# A Helical Minibinder Against Ribonuclease P Protein Component 1

An isoleucine sits in a loop of ribonuclease P protein component 1 from Methanocella, offering a hydrophobic foothold beside acidic side chains. The site around it is the target of a 92-residue minibinder. All structures and binding effects described here are computed, not measured.

Target sequence: MDITPENIVYHELIGLPVMVETPPYRVSGTVVDETKNMLVIGTEQHEVKVPKSCCSFVFTIPDGRRVRVRGDLLQSQPENRIPKRKRKGK

Starting binder: HLPPGASFKERMRLLLRTMERLSEVVLRAPSREEGMRRAQEMEDSVFRAASEAAAEAAERGDDEAEIQRWSRRAALVFRRQSPLLRERIRQA

Computed backbone of the complex, before any changes:
């Protein structure tokens, strides 16, 4: 398993079971899409778009552990969350 | 149970929701061995349905980039949910 509590912010979140801890959102489901500012959570009946910056989330990672993550650490799509070394030229 | 003519996006959304329901059925299995067998059958069925939905969308001339994006999302959901289901069976 590559996802850990320490590196989850650098991973795509699609497919992870998630619970939103922040009122007024009462949402549990599976991440089905992600934009830079929103997490889209699928339930059996519909999808709910939840803003990342104002919410906290509890994800279940593939090894079964539950990881609480502040949404402001998840802003941007995963490719933009990965730390880059300071180098010119990419 | 998927209606004929459903769009690729509709098929993938239904498939993803159905995986969650089927996982519950697998977890009700009377033994660990039966649970693993049901999990494998469910996983094979989901993979086949996703492949068929992608092929149908391509035949309708749906946008290839969208087909690939939704296929990748389905694969991610499957790849992340399957180990959780199998671990829960093992713990049961």
């Amino acid at each position: 398993m590559d996802i850990t509590p320490e590196n989850i912010v650098y991973h795509e979140l699609i497919g992870l079971p998630v619970m939103v801890e922040t009122p007024p959102y009462r949402v549990s489901g599976t991440v089905v899409d992600e934009t830079k500012n929103m997490l889209v959570i699928g339930t059996e009946q519909h999808e709910v778009k939840v803003p990342k910056s104002c919410c906290s989330f509890v994800f279940t990672i593939p090894d079964g552990r539950r990881v609480r993550v502040r949404g402001d650490l998840l802003q941007s799509q995963p490719e933009n969350r990965i730390p880059k070394r300071k180098r010119k030229g990419k | 149970h998927l209606p004929p003519g459903a769009s690729f996006k509709e098929r993938m959304r239904l498939l993803l929701r159905t995986m969650e329901r089927l996982s519950e059925v697998v977890l009700r299995a009377p033994s660990r061995e039966e649970g693993m067998r049901r999990a494998q059958e469910m996983e094979d069925s989901v993979f086949r349905a996703a492949s068929e939905a992608a092929a149908e969308a391509a035949e309708r001339g749906d946008d290839e980039a969208e087909i690939q994006r939704w296929s990748r999302r389905a694969a991610l959901v499957f790849r992340r949910q399957s180990p959780l289901l199998r671990e829960r069976i093992r713990q049961a």

That isoleucine is target I14. Initially, binder helix 3 covers it and extends to target P62, while helix 1 reaches target E44 and E47. Each candidate carries mutations in the binder and is compared with the incumbent, the best design so far.

## 1. Q91->R

With Q91->R, near the end of helix 3, predicted affinity is much lower. The glutamine has no steady target contact, yet the candidate cannot be placed confidently, so the contacts offer no explanation. The starting design stays.

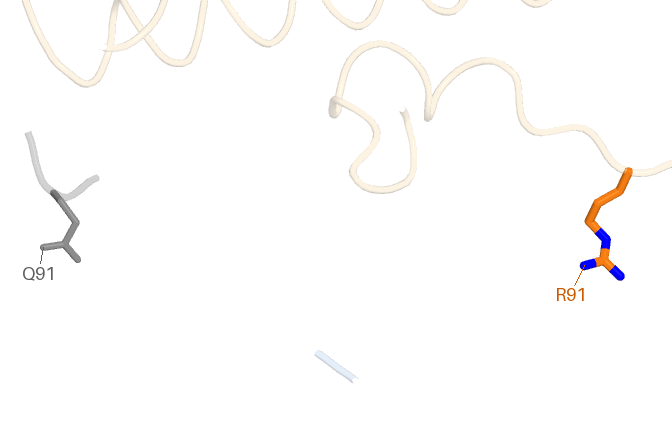
Q91->R laid onto the earlier pose, with the old side chain gray, the new orange, and no target residue (blue in other close-ups) near enough to draw. In every panel, a dashed line is a polar contact in that particular model; the text goes by what most predictions agree on, which may be fewer bonds.

## 2. E20->M, V77->G, Q91->R

Combining E20->M, V77->G and Q91->R makes the modelled interaction much stronger, and all three enter the incumbent. On helix 1, M20 rests against target G29, where glutamate made no lasting contact. On helix 3, V77 lay against target G15, whereas glycine only grazes I14 and G15. R91 remains unengaged.

Binder K9 and R13 gain salt bridges to target D33, and binder L16 meets target I14 as L76 leaves it. Removing the valine may let the helices settle closer, but no single mutation can be credited.

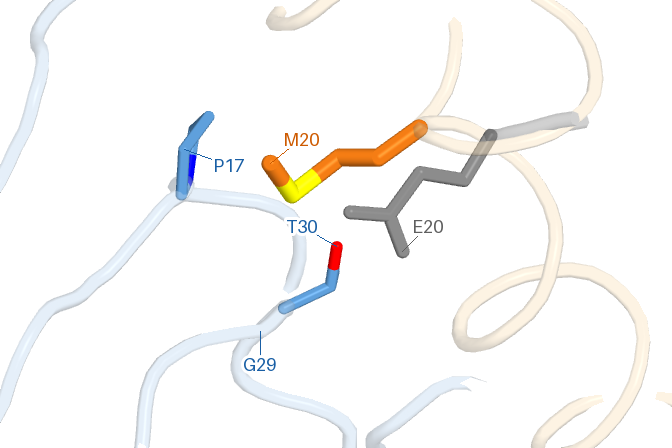
E20->M with target P17, G29 and T30.

## 3. R13->I, R80->N, Q81->M

The candidate bearing R13->I, R80->N and Q81->M comes out behind in the prediction and is set aside. Position 13 loses its salt bridges to target D33 and E47. N80 preserves backbone hydrogen bonds to target E12 and I14, but M81 cannot reproduce glutamine's bonds to target G15 and T30. The missing polar contacts plausibly contribute, though packing also shifts elsewhere.

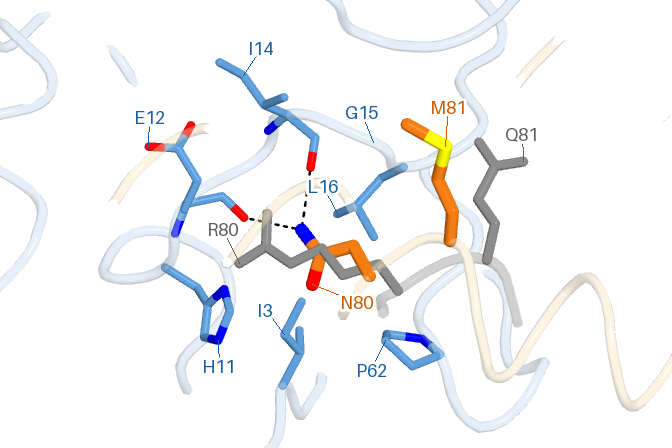
R80->N and Q81->M with target E12, I14, G15, L16 and P62.

## 4. E87->V

Predicted affinity is lower with E87->V, so the glutamate stays. Neither residue at this helix 3 position contacts the target steadily. Binder Q81, however, loses its hydrogen bonds to target G15 and T30, suggesting an indirect cost.

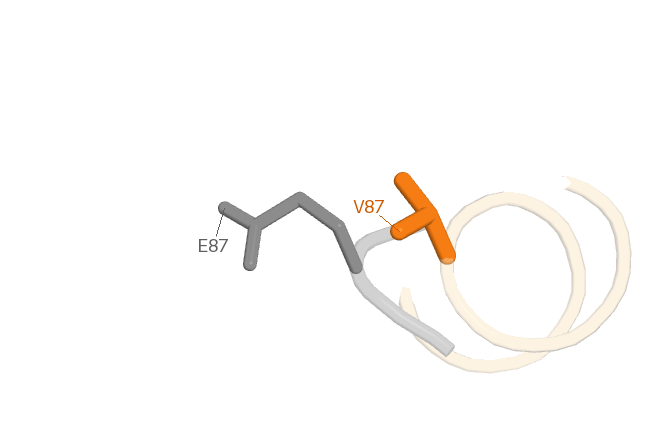
E87->V, with no target residue close enough to draw.

## 5. Q81->Y

Q81->Y leaves the modelled interaction far weaker and is dropped. Glutamine lies against target P17 and hydrogen-bonds to target T30 and the G15 backbone; with tyrosine, no reliable pose emerges. The ring is probably too bulky for a space suited to a slender amide.

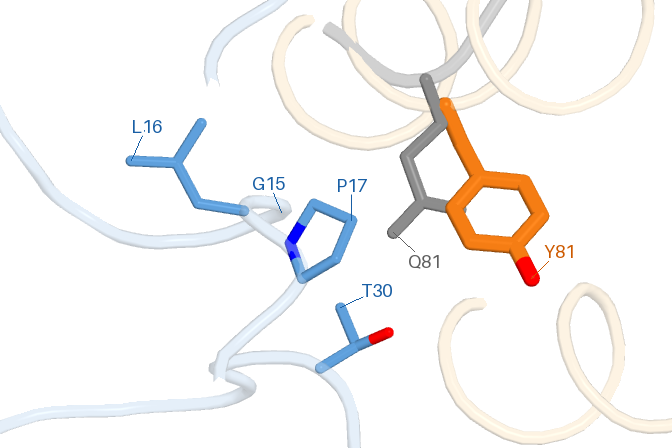
Q81->Y with target G15, L16, P17 and T30.

## 6. L84->I

On helix 3, L84->I comes out ahead in the prediction and joins the incumbent. Isoleucine keeps leucine's contacts with target P17, T60 and P62 and adds I61. Binder W70 and L76 also settle against target I14, and binder P83 against target P62. Branching nearer the backbone seems to fit this largely nonpolar patch better.

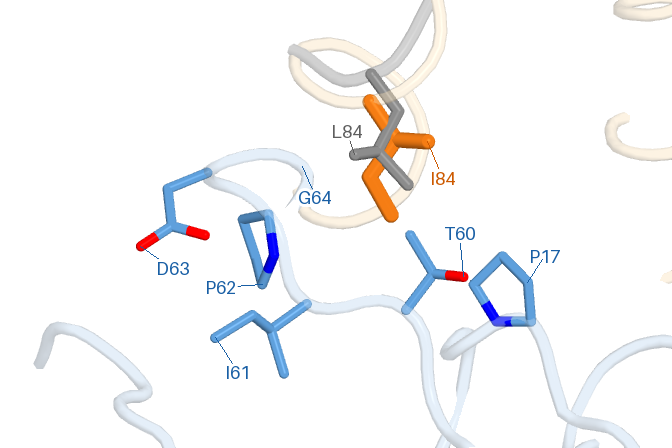
L84->I with target P17 and T60 through G64.

## 7. E87->V

Applied to the new incumbent, E87->V gives lower predicted affinity and is not kept. Glutamate has no steady partner, and valine merely brushes target P62, D63 and G64. The contacts explain little, although valine's modest helix propensity could account for both results at this position.

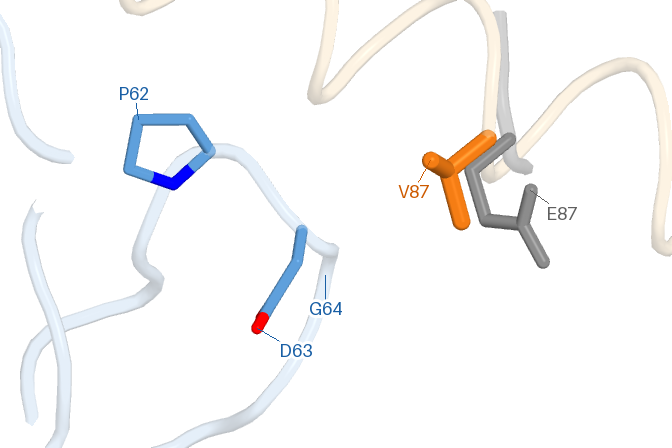
E87->V with target P62, D63 and G64.

## 8. L16->I, R80->M, Q81->Y

Together, L16->I, R80->M and Q81->Y fall far behind in the prediction and are discarded. In the incumbent, binder L16 on helix 1 covers target I14 and V32, while R80 and Q81 bond to the target backbone at E12, I14 and G15. The candidate has no dependable pose. Methionine cannot donate arginine's hydrogen bonds, but the tyrosine alone may suffice, as in candidate 5.

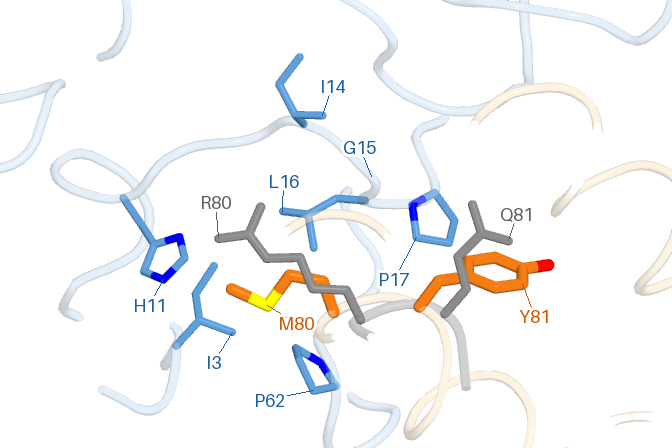
R80->M and Q81->Y with target I3, H11, I14 through P17, and P62.

## 9. M20->I, R73->M, R80->K

The modelled interaction gets much weaker with M20->I, R73->M and R80->K, and the incumbent stands. M73 still touches target I14 but forfeits the salt bridges to E12 and D33. K80 retains the backbone hydrogen bonds while leaving target P62, and I20 leaves target G29. Binder W70 and L76 also release target I14. Losing the charge at 73 is a plausible cause, though it is not isolated.

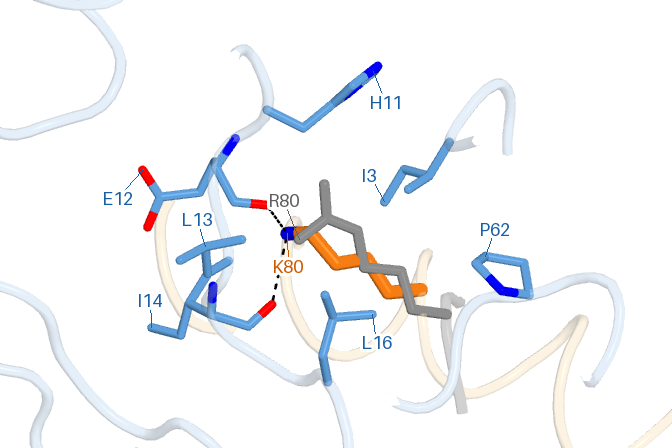
R80->K with target I3, H11 through I14, L16 and P62.

## 10. R13->L

R13->L sharply lowers predicted affinity and is rejected. From helix 1, arginine lies across target V32 and D33 and pairs with the D33 and E47 carboxylates. Leucine yields no confident placement, suggesting that hydrocarbon alone cannot satisfy this acidic patch.

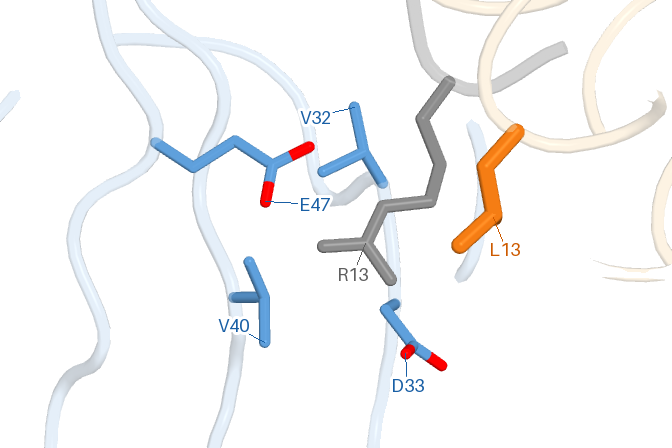
R13->L with target V32, D33, V40 and E47.

## 11. M20->S

After M20->S, predicted affinity is about the same, and methionine stays. Packing against target P17, G29 and T30 gives way to a serine hydrogen bond with T30, while binder Q81 loses its own bond to that residue. A large hydrophobic side chain appears dispensable here.

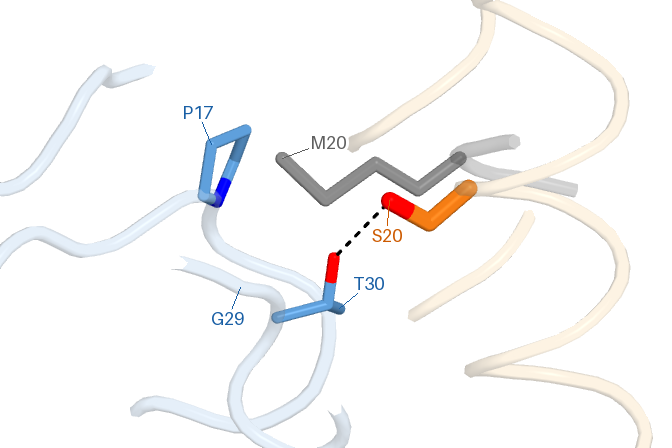
M20->S with target P17, G29 and T30.

## 12. R17->L

With R17->L on helix 1, the candidate comes out far behind in the prediction, so arginine remains. It contacts target G42 and H46 and hydrogen-bonds to the T43 backbone. Leucine touches target V32 and G42 but has no side-chain donor. A new bond from binder R21 to the target E44 backbone apparently fails to compensate.

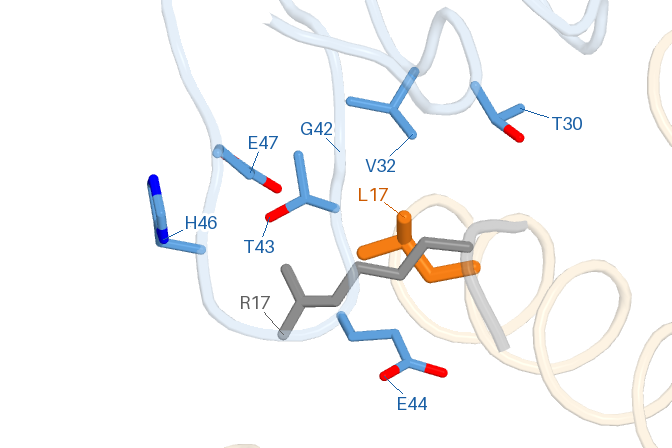
R17->L with target V32, G42, T43, E44 and H46.

## 13. P83->A

Predicted affinity is higher with P83->A, which is carried forward. Both residues touch target P62, but binder M20 now reaches target T43, and binder E87 meets target D63. Proline lacks the amide hydrogen that a regular helix uses, so alanine may let helix 3 lie more comfortably along the target.

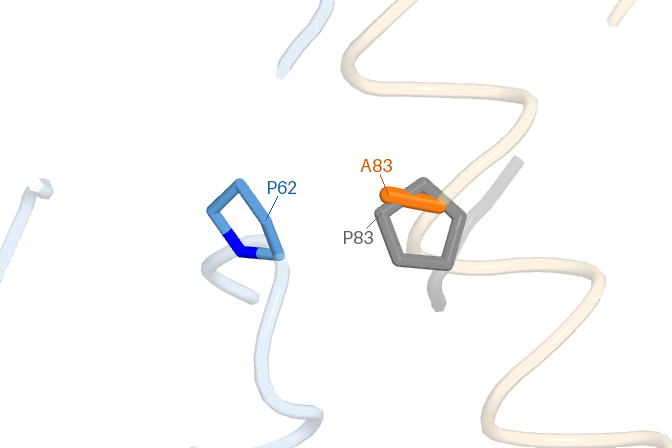
P83->A with target P62.

## 14. G77->I

G77->I makes the modelled interaction much weaker, and glycine is retained. Glycine only skims target I14 and G15, and with isoleucine the complex has no convincing pose. The helix probably passes too close for a bulky side chain; even the starting valine belongs to a design predicted to bind far less well.

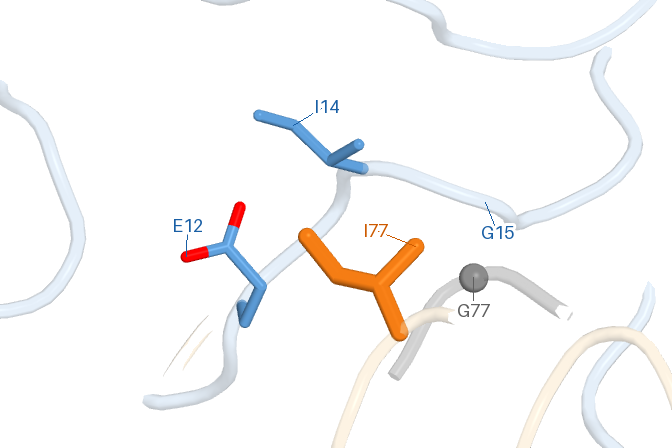
G77->I with target E12, I14 and G15.

## 15. R69->K

R69->K finishes roughly level in the prediction and is not adopted. Neither side chain holds a target contact from this part of helix 3, and the positive charge is conserved.

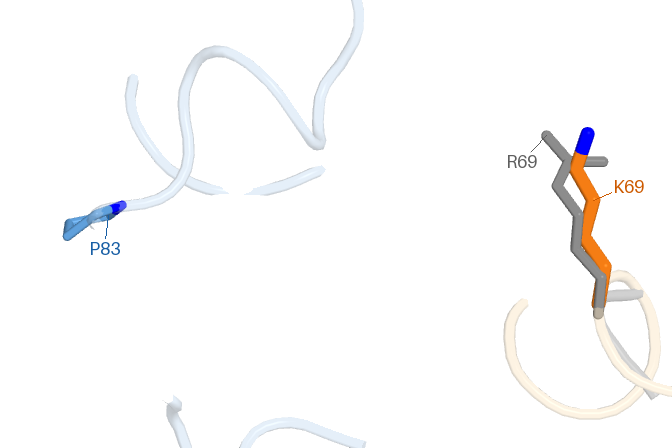
R69->K with target P83.

## 16. D63->E

The modelled interaction is essentially unchanged by D63->E, leaving the incumbent in place. This binder loop position has no steady target partner with either acid. The binder's Q81 bond to target G15 and A83 contact with target P62 lapse without evident cost.

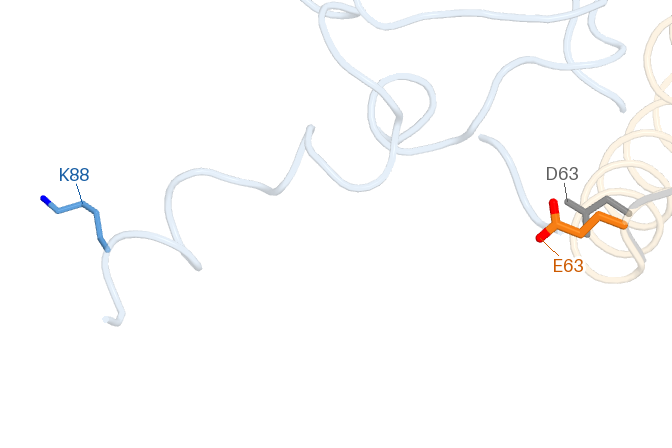
Binder D63->E with target K88.

## 17. R73->F

With R73->F, predicted affinity is far lower, and the mutation is left out. Arginine on helix 3 leans on target I14 while bridging E12 and D33; phenylalanine gives no trustworthy pose. As with methionine in candidate 9, a nonpolar replacement seems unable to make up for the charge.

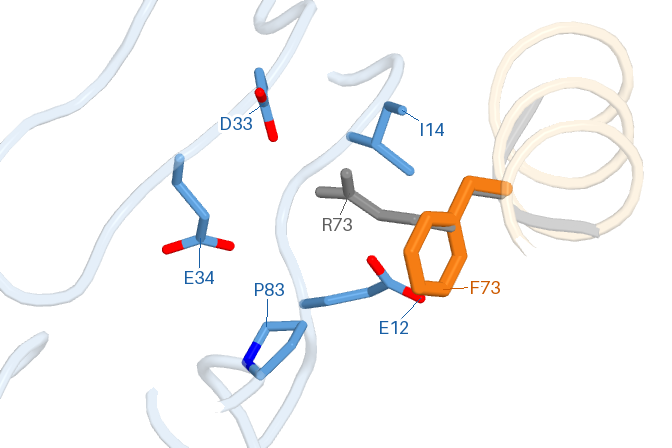
R73->F laid onto the earlier pose, with target E12, I14, D33, E34 and P83.

## The final design and what the target favors

Candidate 13 is the best overall. It carries E20->M, V77->G, P83->A, L84->I and Q91->R, with a confidently modelled interface and far higher predicted affinity than the start.

Final binder: HLPPGASFKERMRLLLRTMMRLSEVVLRAPSREEGMRRAQEMEDSVFRAASEAAAEAAERGDDEAEIQRWSRRAALGFRRQSAILRERIRRA

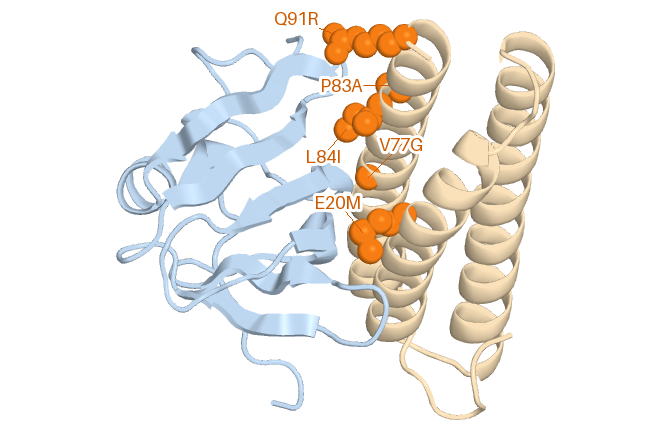
The final complex, with the target pale blue, the binder pale orange and side chains that differ from the start as orange spheres.

The predictions favor arginines at binder positions 13 and 73, facing target E12, D33 and E47, with binder K9 alongside. They also favor hydrogen-bond donors toward the target backbone, supplied by binder R17, R80 and Q81, although R80 is never changed alone. Binder L16, W70 and L76 surround target I14, and isoleucine at 84 suits the patch between target P17 and P62.

Helix 3 fares best with glycine at 77, alanine rather than proline at 83, and glutamate rather than valine at 87. Position 20 accepts methionine or serine, and 63 and 69 tolerate conservative changes. R91 is carried along without evidence of benefit. Above all, the predictions discourage nonpolar replacements at 13, 17 and 73, bulk at 77, and tyrosine at 81.